The target is the helicase ATP-binding domain of TGBp1, the movement and silencing protein of Foxtail mosaic virus: MDSEIVERLTKLGFVKTSHTHIAGEPLVIHAVAGAGKTTLLRSLLELPGVEVFTGGEHDPPNLSGKYIRCAAPPVAGAYNILDEYPAYPNWRSQPWNVLIADNLQYKEPTARAHYTC

The starting design is a 90-residue minibinder: SNDKLVLKQFKKEVKYSLLKIELYKEYFENSNLSPKEREEKIQLPINARKFRQESFKQWAKEQGASPELMKYIEKILKKLLKKLKKVLYQ

Predicted starting complex, target first:
Amino acid sequence: MDSEIVERLTKLGFVKTSHTHIAGEPLVIHAVAGAGKTTLLRSLLELPGVEVFTGGEHDPPNLSGKYIRCAAPPVAGAYNILDEYPAYPNWRSQPWNVLIADNLQYKEPTARAHYTC
Amino acid sequence: SNDKLVLKQFKKEVKYSLLKIELYKEYFENSNLSPKEREEKIQLPINARKFRQESFKQWAKEQGASPELMKYIEKILKKLLKKLKKVLYQ
């Protein structure tokens, strides 16, 4: 699954930033406004077994009317992606595969890789 | 009651489910999978959908959703799972 995710990130112009790879930790993605986060989410959603959650209250602008939100915990056995992870309560205690934020965090989470666009 | 909150979140979950069904249809229509390969690959989306539905129902119960609302949710989720299977099995 990670190779398919990275291929789609690379196609959209995301680049890997220098970081120590830590096995078992999530992929961390920074997608600033205009970076194509909505296009990325739609692309990732089509992958079998990917489930997307958000910590935020609002849809991405280009997905209005196609709401990507669930208040429920990550799906066991799925590849779980959390958009707007800083707004999700207790995300650190949950087994996320991918974490997405639209801003650089003061303290970056431990990760197996970081990508930014 | 918390039925208003749960219904608001359920409407969002339904929209998500319909988007996933549309995207799975596109993915599998554009794939060059044999019938055997397709049968193996569709089990993951089906199982992930089932688990996500159970997770949502458990959350709704924890929020204090009425038995009537839970019955409605169950009915709609069953229809969505049927729709997904129809799309995946063609």

The site spans the target's helical Leu45 and Glu46, a loop around Pro48, a strand from Val50 to Phe53, and another loop bearing Val75. The binder meets it with helices 1 and 2. All structures and binding changes here are computed predictions, not observations. Each candidate is made from, and compared with, the best design so far, called the incumbent.

If the binder is edited by Tyr16→Val and Phe51→Val, it is predicted to bind far less strongly. Tyr16, on helix 1, rests against target Leu45 and hydrogen-bonds to Glu51 and the Val52 backbone, while Phe51, on helix 2, covers target Val75. Valine lacks both the reach and the hydroxyl, and the candidate has no reliable placement.

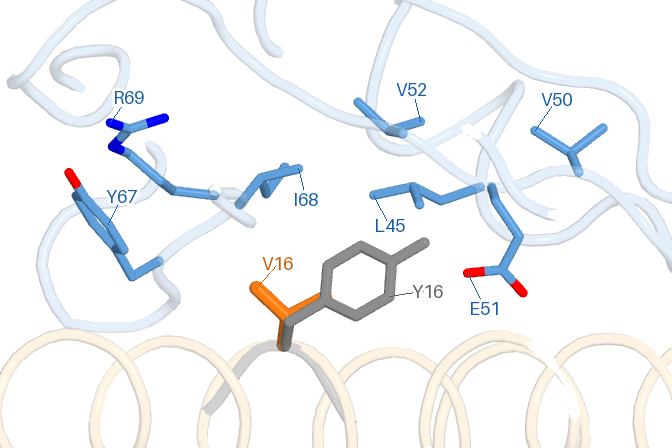
Tyr16→Val is overlaid on the earlier pose near Leu45, Glu51 and Val52, with the old side chain gray, the new orange and target residues blue. Dashes in these pictures mark polar contacts in a single prediction; only those that persist from model to model count as bonds in the text.

With Tyr24→His, the binder likely ranks above the incumbent. Either ring at this helix 1 position lies against target Pro48, and binder Leu44 loses its contact with target Gly49, so the contacts do not explain the gain. His24 is carried forward.

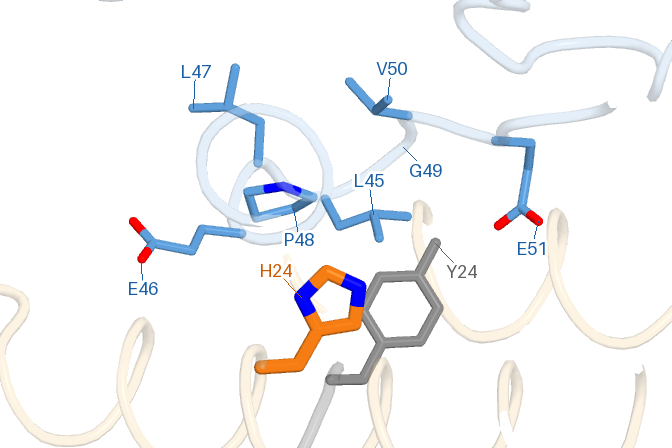
Tyr24→His is shown beside target Glu46 and Pro48.

Applied to the incumbent, Leu5→Met is predicted to be roughly binding-neutral. Neither side chain, early in helix 1, makes lasting contact with the target. Leu5 stays.

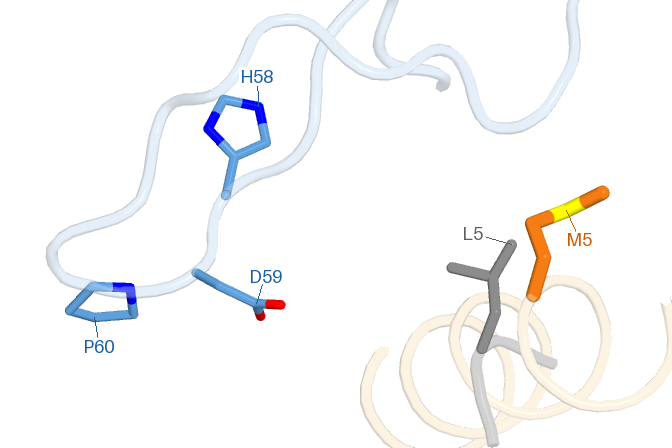
Leu5→Met is shown with target His58, Asp59 and Pro60.

If Tyr27→Arg and Phe28→Ala are made, the binder is expected to bind worse. Both helix 1 rings lie against target Pro48. Arginine keeps that contact but alanine does not, the binder shifts, and its Arg52 leaves target Val75. Thinner packing around the proline may be responsible.

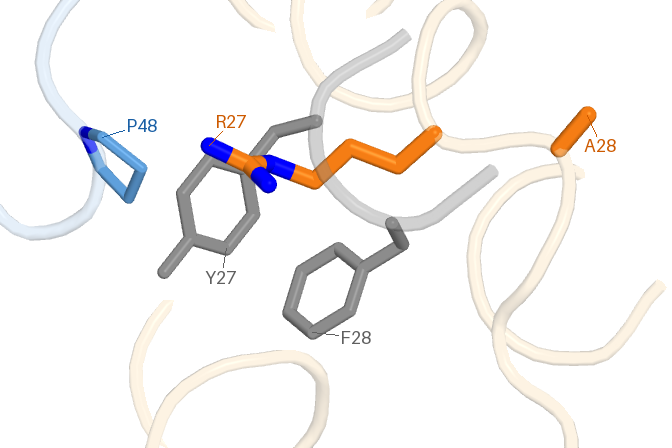
Tyr27→Arg and Phe28→Ala appear by target Pro48, with the old binder overlaid on the new pose.

Edited by Tyr27→Arg and Arg52→Tyr, the binder is predicted to bind far less strongly. Arg52, on helix 2, forms a salt bridge with target Glu51, hydrogen-bonds to the Val52 backbone and lies against Phe53 and Val75. Tyrosine cannot supply the charge, which may be why no convincing complex emerges, although Arg27 could contribute.

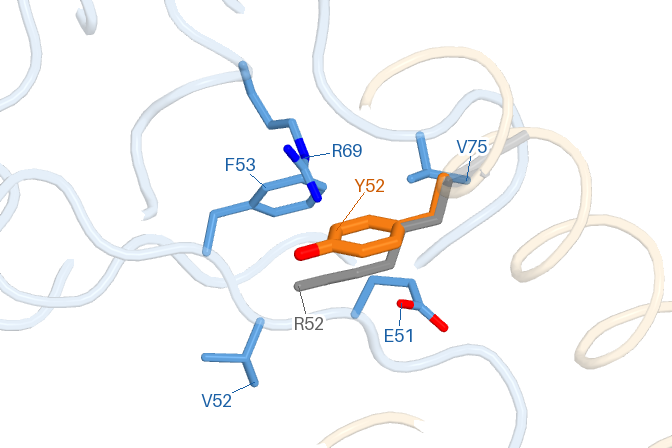
Arg52→Tyr is overlaid on the earlier pose near target Glu51, Phe53 and Val75.

With Lys15→Asp and Phe51→Gly, the binder likely ranks above the incumbent. On helix 1, Lys15 has no steady partner and Asp15 only grazes target Gly65. Gly51 gives up most of the contact with target Val75, while binder Lys12 gains a salt bridge to target Asp59. That bridge may help, but neither substitution can be credited alone. Both are carried forward.

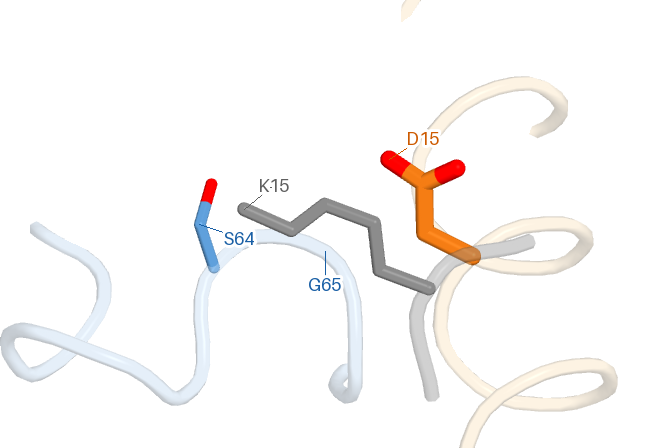
Lys15→Asp is shown with target Ser64 and Gly65.

Applied to the incumbent, Leu23→Tyr and Ala48→Ile are predicted to favor binding. Tyr23, on helix 1, keeps leucine's contacts with target Leu45 and Glu46. Ile48, on helix 2, retains target Gly49 and Glu51 and also reaches Ala78, plausibly filling space that alanine leaves open.

The binder shifts, and its Lys20 gains a hydrogen bond to the target's Leu47 backbone. In exchange, binder Tyr16 leaves target Lys66, His24 loses a hydrogen bond to the target's Glu46 backbone, and Phe28 leaves target Pro48. Both substitutions are carried forward.

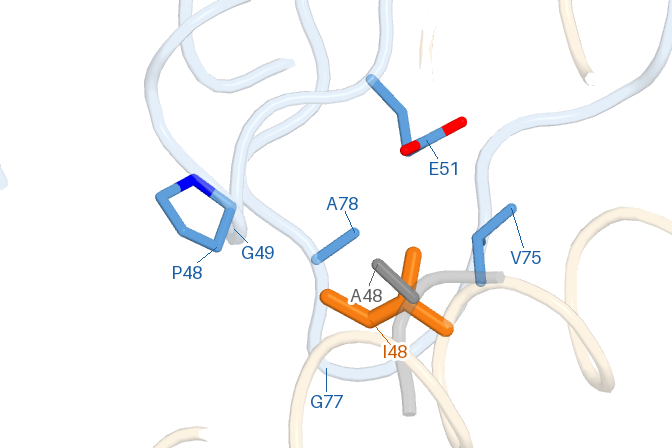
Ala48→Ile is shown with target Gly49, Glu51 and Ala78.

If Leu19→Phe and Arg49→His are made, the binder is expected to bind far worse. Leu19, on helix 1, only brushes target Leu45, whereas Arg49, on helix 2, forms a salt bridge with target Glu51. The candidate cannot be placed reliably. Histidine, shorter and mostly neutral, probably cannot sustain the bridge, and phenylalanine may add crowding.

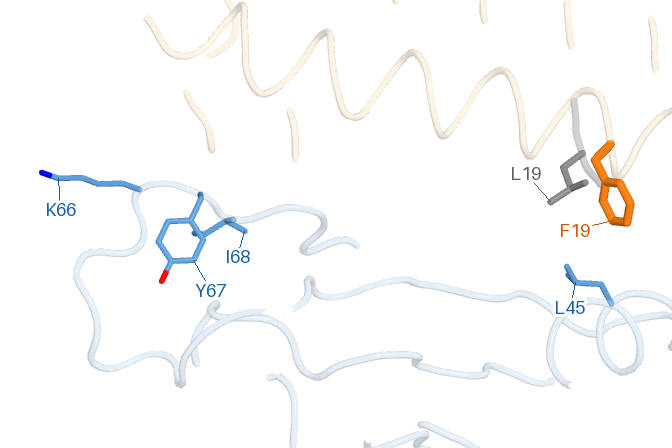
Leu19→Phe is shown with target Leu45 and Lys66.

Edited by Tyr16→Ile alone, the binder is predicted to bind far less strongly. The tyrosine now fits against target Leu45, Glu51 and Val52, hydrogen-bonding to Glu51 and the Val52 backbone. Isoleucine holds none of these contacts, and a new one between binder Ile48 and target Gly77 does not compensate. Hydrophobicity alone appears insufficient here.

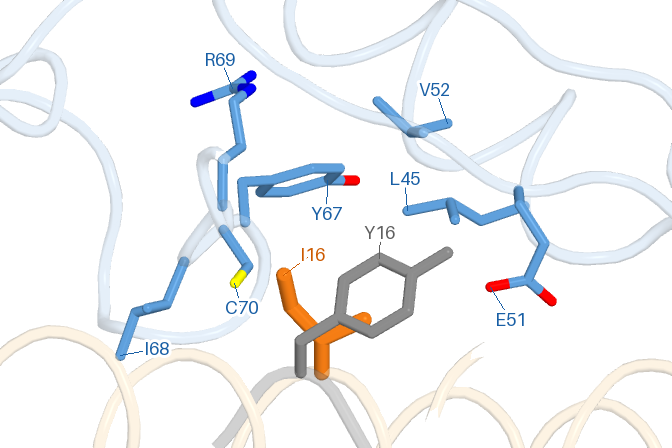
Tyr16→Ile is shown with target Leu45, Glu51 and Val52.

With Ile48→Ala and Ile76→Thr, the binder likely ranks below the incumbent. Ala48 no longer reaches target Ala78, and the binder shifts, bringing its Gln9, Lys12 and Glu13 to target Arg69, Gly65 and Ile68, respectively. The lost packing may matter, but so may position 76 on helix 3: it has no steady target contact, yet a polar threonine could unsettle the fold.

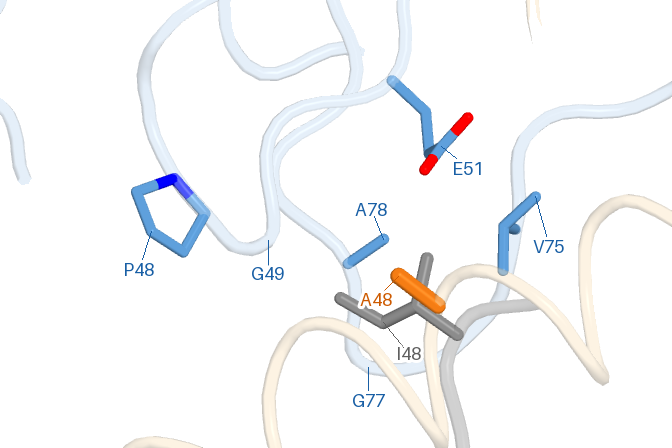
Ile48→Ala is shown with target Gly49, Glu51 and Ala78.

Applied to the incumbent, Arg49→Tyr and Arg52→Phe are predicted to disfavor binding strongly. Both arginines pair with target Glu51, and with neutral rings in their place no dependable binding mode remains. Aromatic bulk seems a poor substitute for positive charge beside this carboxylate.

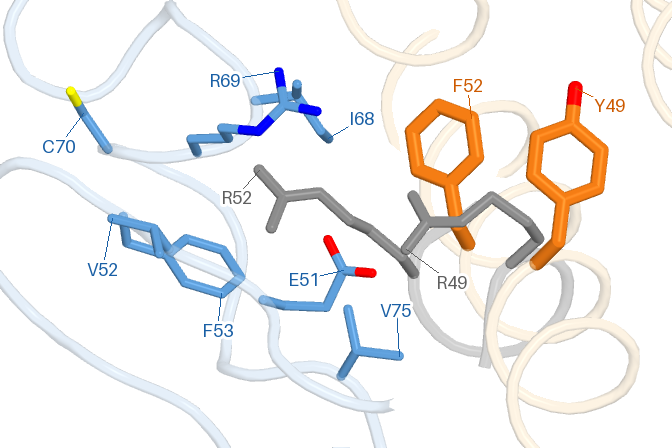
Arg49→Tyr and Arg52→Phe are shown with target Glu51, Phe53 and Val75.

If Tyr16→Ile and Lys20→Arg are made, the binder is expected to bind far worse. Lys20, on helix 1, donates hydrogen bonds to the target backbone at Leu45, Leu47 and Val50. The candidate finds no clear placement. Arginine's broad, flat tip may fit these carbonyls poorly, but Ile16 is already damaging alone, so arginine's share is unknown.

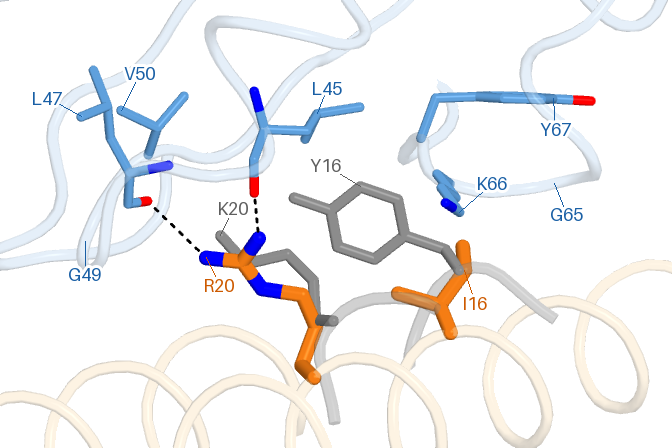
Tyr16→Ile and Lys20→Arg are shown with target Leu45, Leu47 and Val50.

Edited by Ile48→Trp and Arg49→Leu, the binder is predicted to bind far less strongly. Leucine cannot form the salt bridge to target Glu51, and tryptophan may be too large for isoleucine's place among target Gly49, Glu51 and Ala78. Either could explain why the modelled complex becomes uncertain.

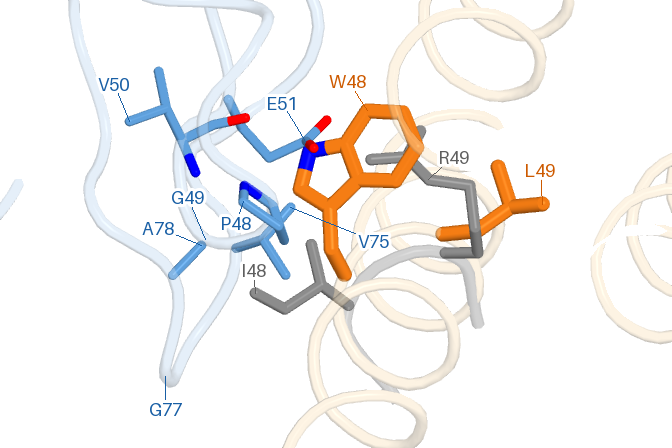
Ile48→Trp and Arg49→Leu are overlaid on the earlier pose near target Gly49, Glu51 and Ala78.

With Lys20→Val and Tyr23→Arg, the binder likely ranks far below the incumbent. Val20 loses lysine's hydrogen bonds and merely skims target Leu45. Arg23 keeps tyrosine's packing partners and forms a salt bridge with target Glu46, but lies near the like charge of target Arg42. The binder shifts, and its Tyr16 no longer rests on target Glu51. Lost hydrogen bonds and repulsion probably outweigh new packing by binder Leu19 and Ile48.

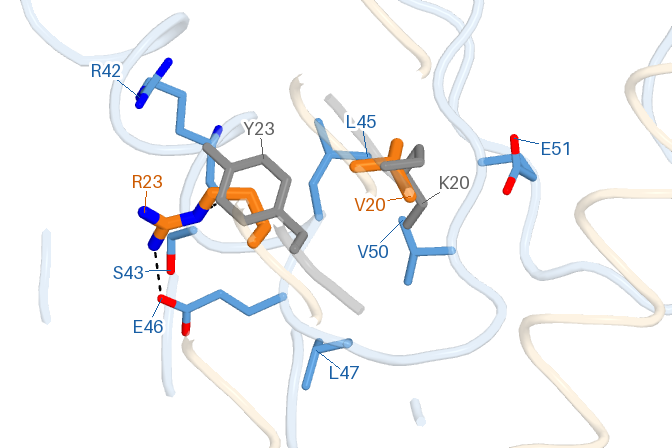
Lys20→Val and Tyr23→Arg are shown with target Arg42, Leu45 and Glu46.

Applied to the incumbent, Asp15→Gly and Arg52→Glu are predicted to disfavor binding strongly. Asp15 has no steady target contact to lose, though glycine can weaken a helix. The likelier cause is the acid that replaces Arg52 next to the negative target Glu51. No trustworthy placement results.

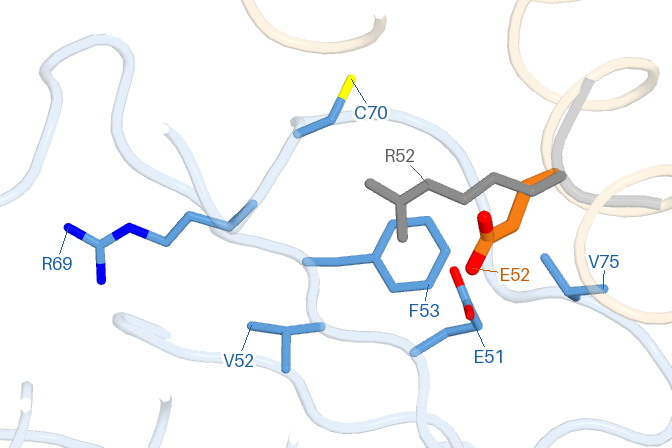
Arg52→Glu is overlaid on the earlier pose near target Glu51, Val52 and Phe53.

If Tyr16→Asp is made, the binder is expected to bind far worse. Aspartate loses the tyrosine's packing and hydrogen bonds and sets a negative charge near target Glu51, and the binder shifts. Since neutral isoleucine also fares badly here, repulsion is probably only part of the cost.

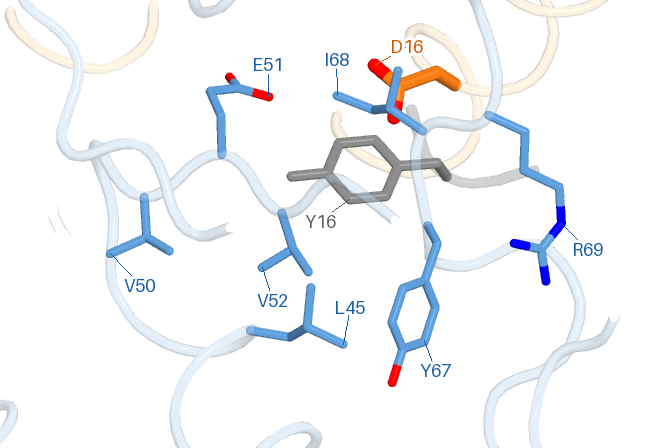
Tyr16→Asp is shown with target Leu45, Glu51 and Val52.

Edited by Lys20→Arg and Arg49→Glu, the binder is predicted to bind far less strongly. One substitution reshapes the group bonded to the target backbone, and the other reverses a charge paired with target Glu51. The candidate has no settled placement. Repulsion is a plausible cause, and the effect of Arg20 again cannot be separated.

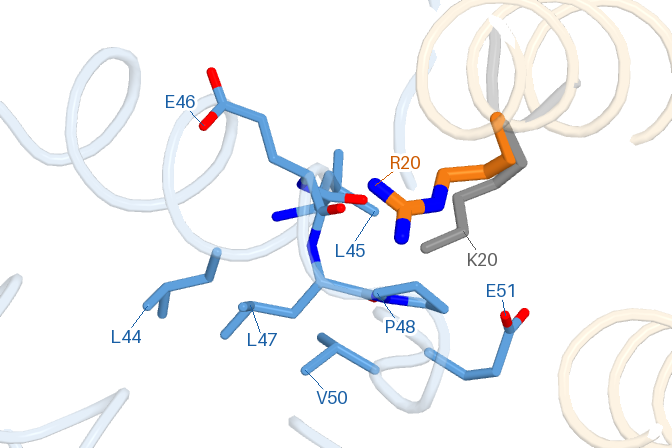
Lys20→Arg is overlaid on the earlier pose near target Leu45, Leu47 and Val50.

With Glu13→Asp and Asp15→Glu, the binder likely ranks below the incumbent. Neither helix 1 position has a steady partner beforehand. Afterward Asp13 grazes target Ile68, and Glu15 brushes target Gly65 and Lys66. Charge is unchanged, and such faint contacts do not explain the loss.

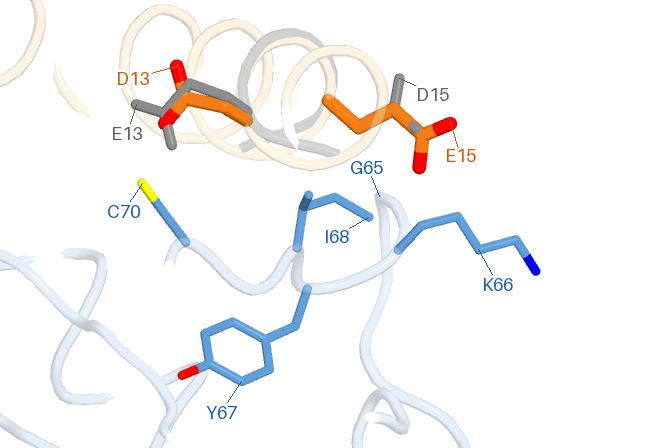
Glu13→Asp and Asp15→Glu are shown with target Gly65, Lys66 and Ile68.

The best design overall carries Lys15→Asp, Leu23→Tyr, Tyr24→His, Ala48→Ile and Phe51→Gly. Its interface is modelled with confidence, and it is predicted to bind far better than the start: SNDKLVLKQFKKEVDYSLLKIEYHKEYFENSNLSPKEREEKIQLPINIRKGRQESFKQWAKEQGASPELMKYIEKILKKLLKKLKKVLYQ

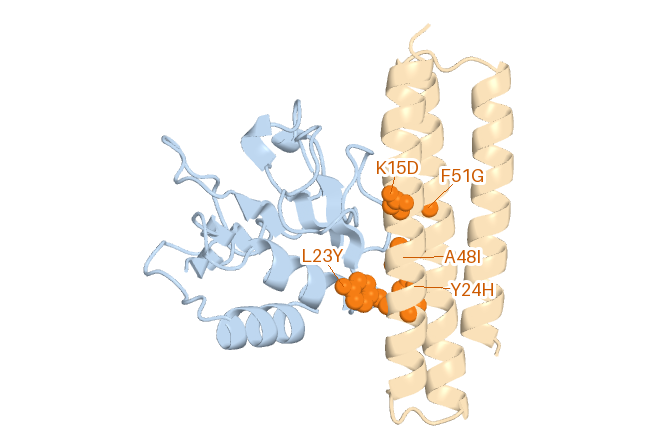
The final complex shows the target in pale blue and the binder in pale orange, with side chains that differ from the start as orange spheres.

The predictions favor a binder organized around target Glu51 and the nearby backbone. On helix 1 they favor tyrosine at 16, for its ring and hydroxyl, and lysine at 20, to donate hydrogen bonds to backbone carbonyls. On helix 2 they favor arginines at 49 and 52 to pair with target Glu51, and a medium-sized hydrophobic residue such as isoleucine at 48. Of these positions only 16 is varied alone, so the other preferences are inferred from paired substitutions.

Around this center, binder Tyr23 covers target Leu45 and Glu46, binder His24 and Tyr27 set their rings against target Pro48, and binder Ser55 hydrogen-bonds to the target's Pro73 backbone. A ring at binder position 51 appears dispensable. The predictions argue against aliphatic or acidic replacements for Tyr16, neutral or acidic residues at 49 and 52, and, more tentatively, great bulk at 48 or positive charge near target Arg42.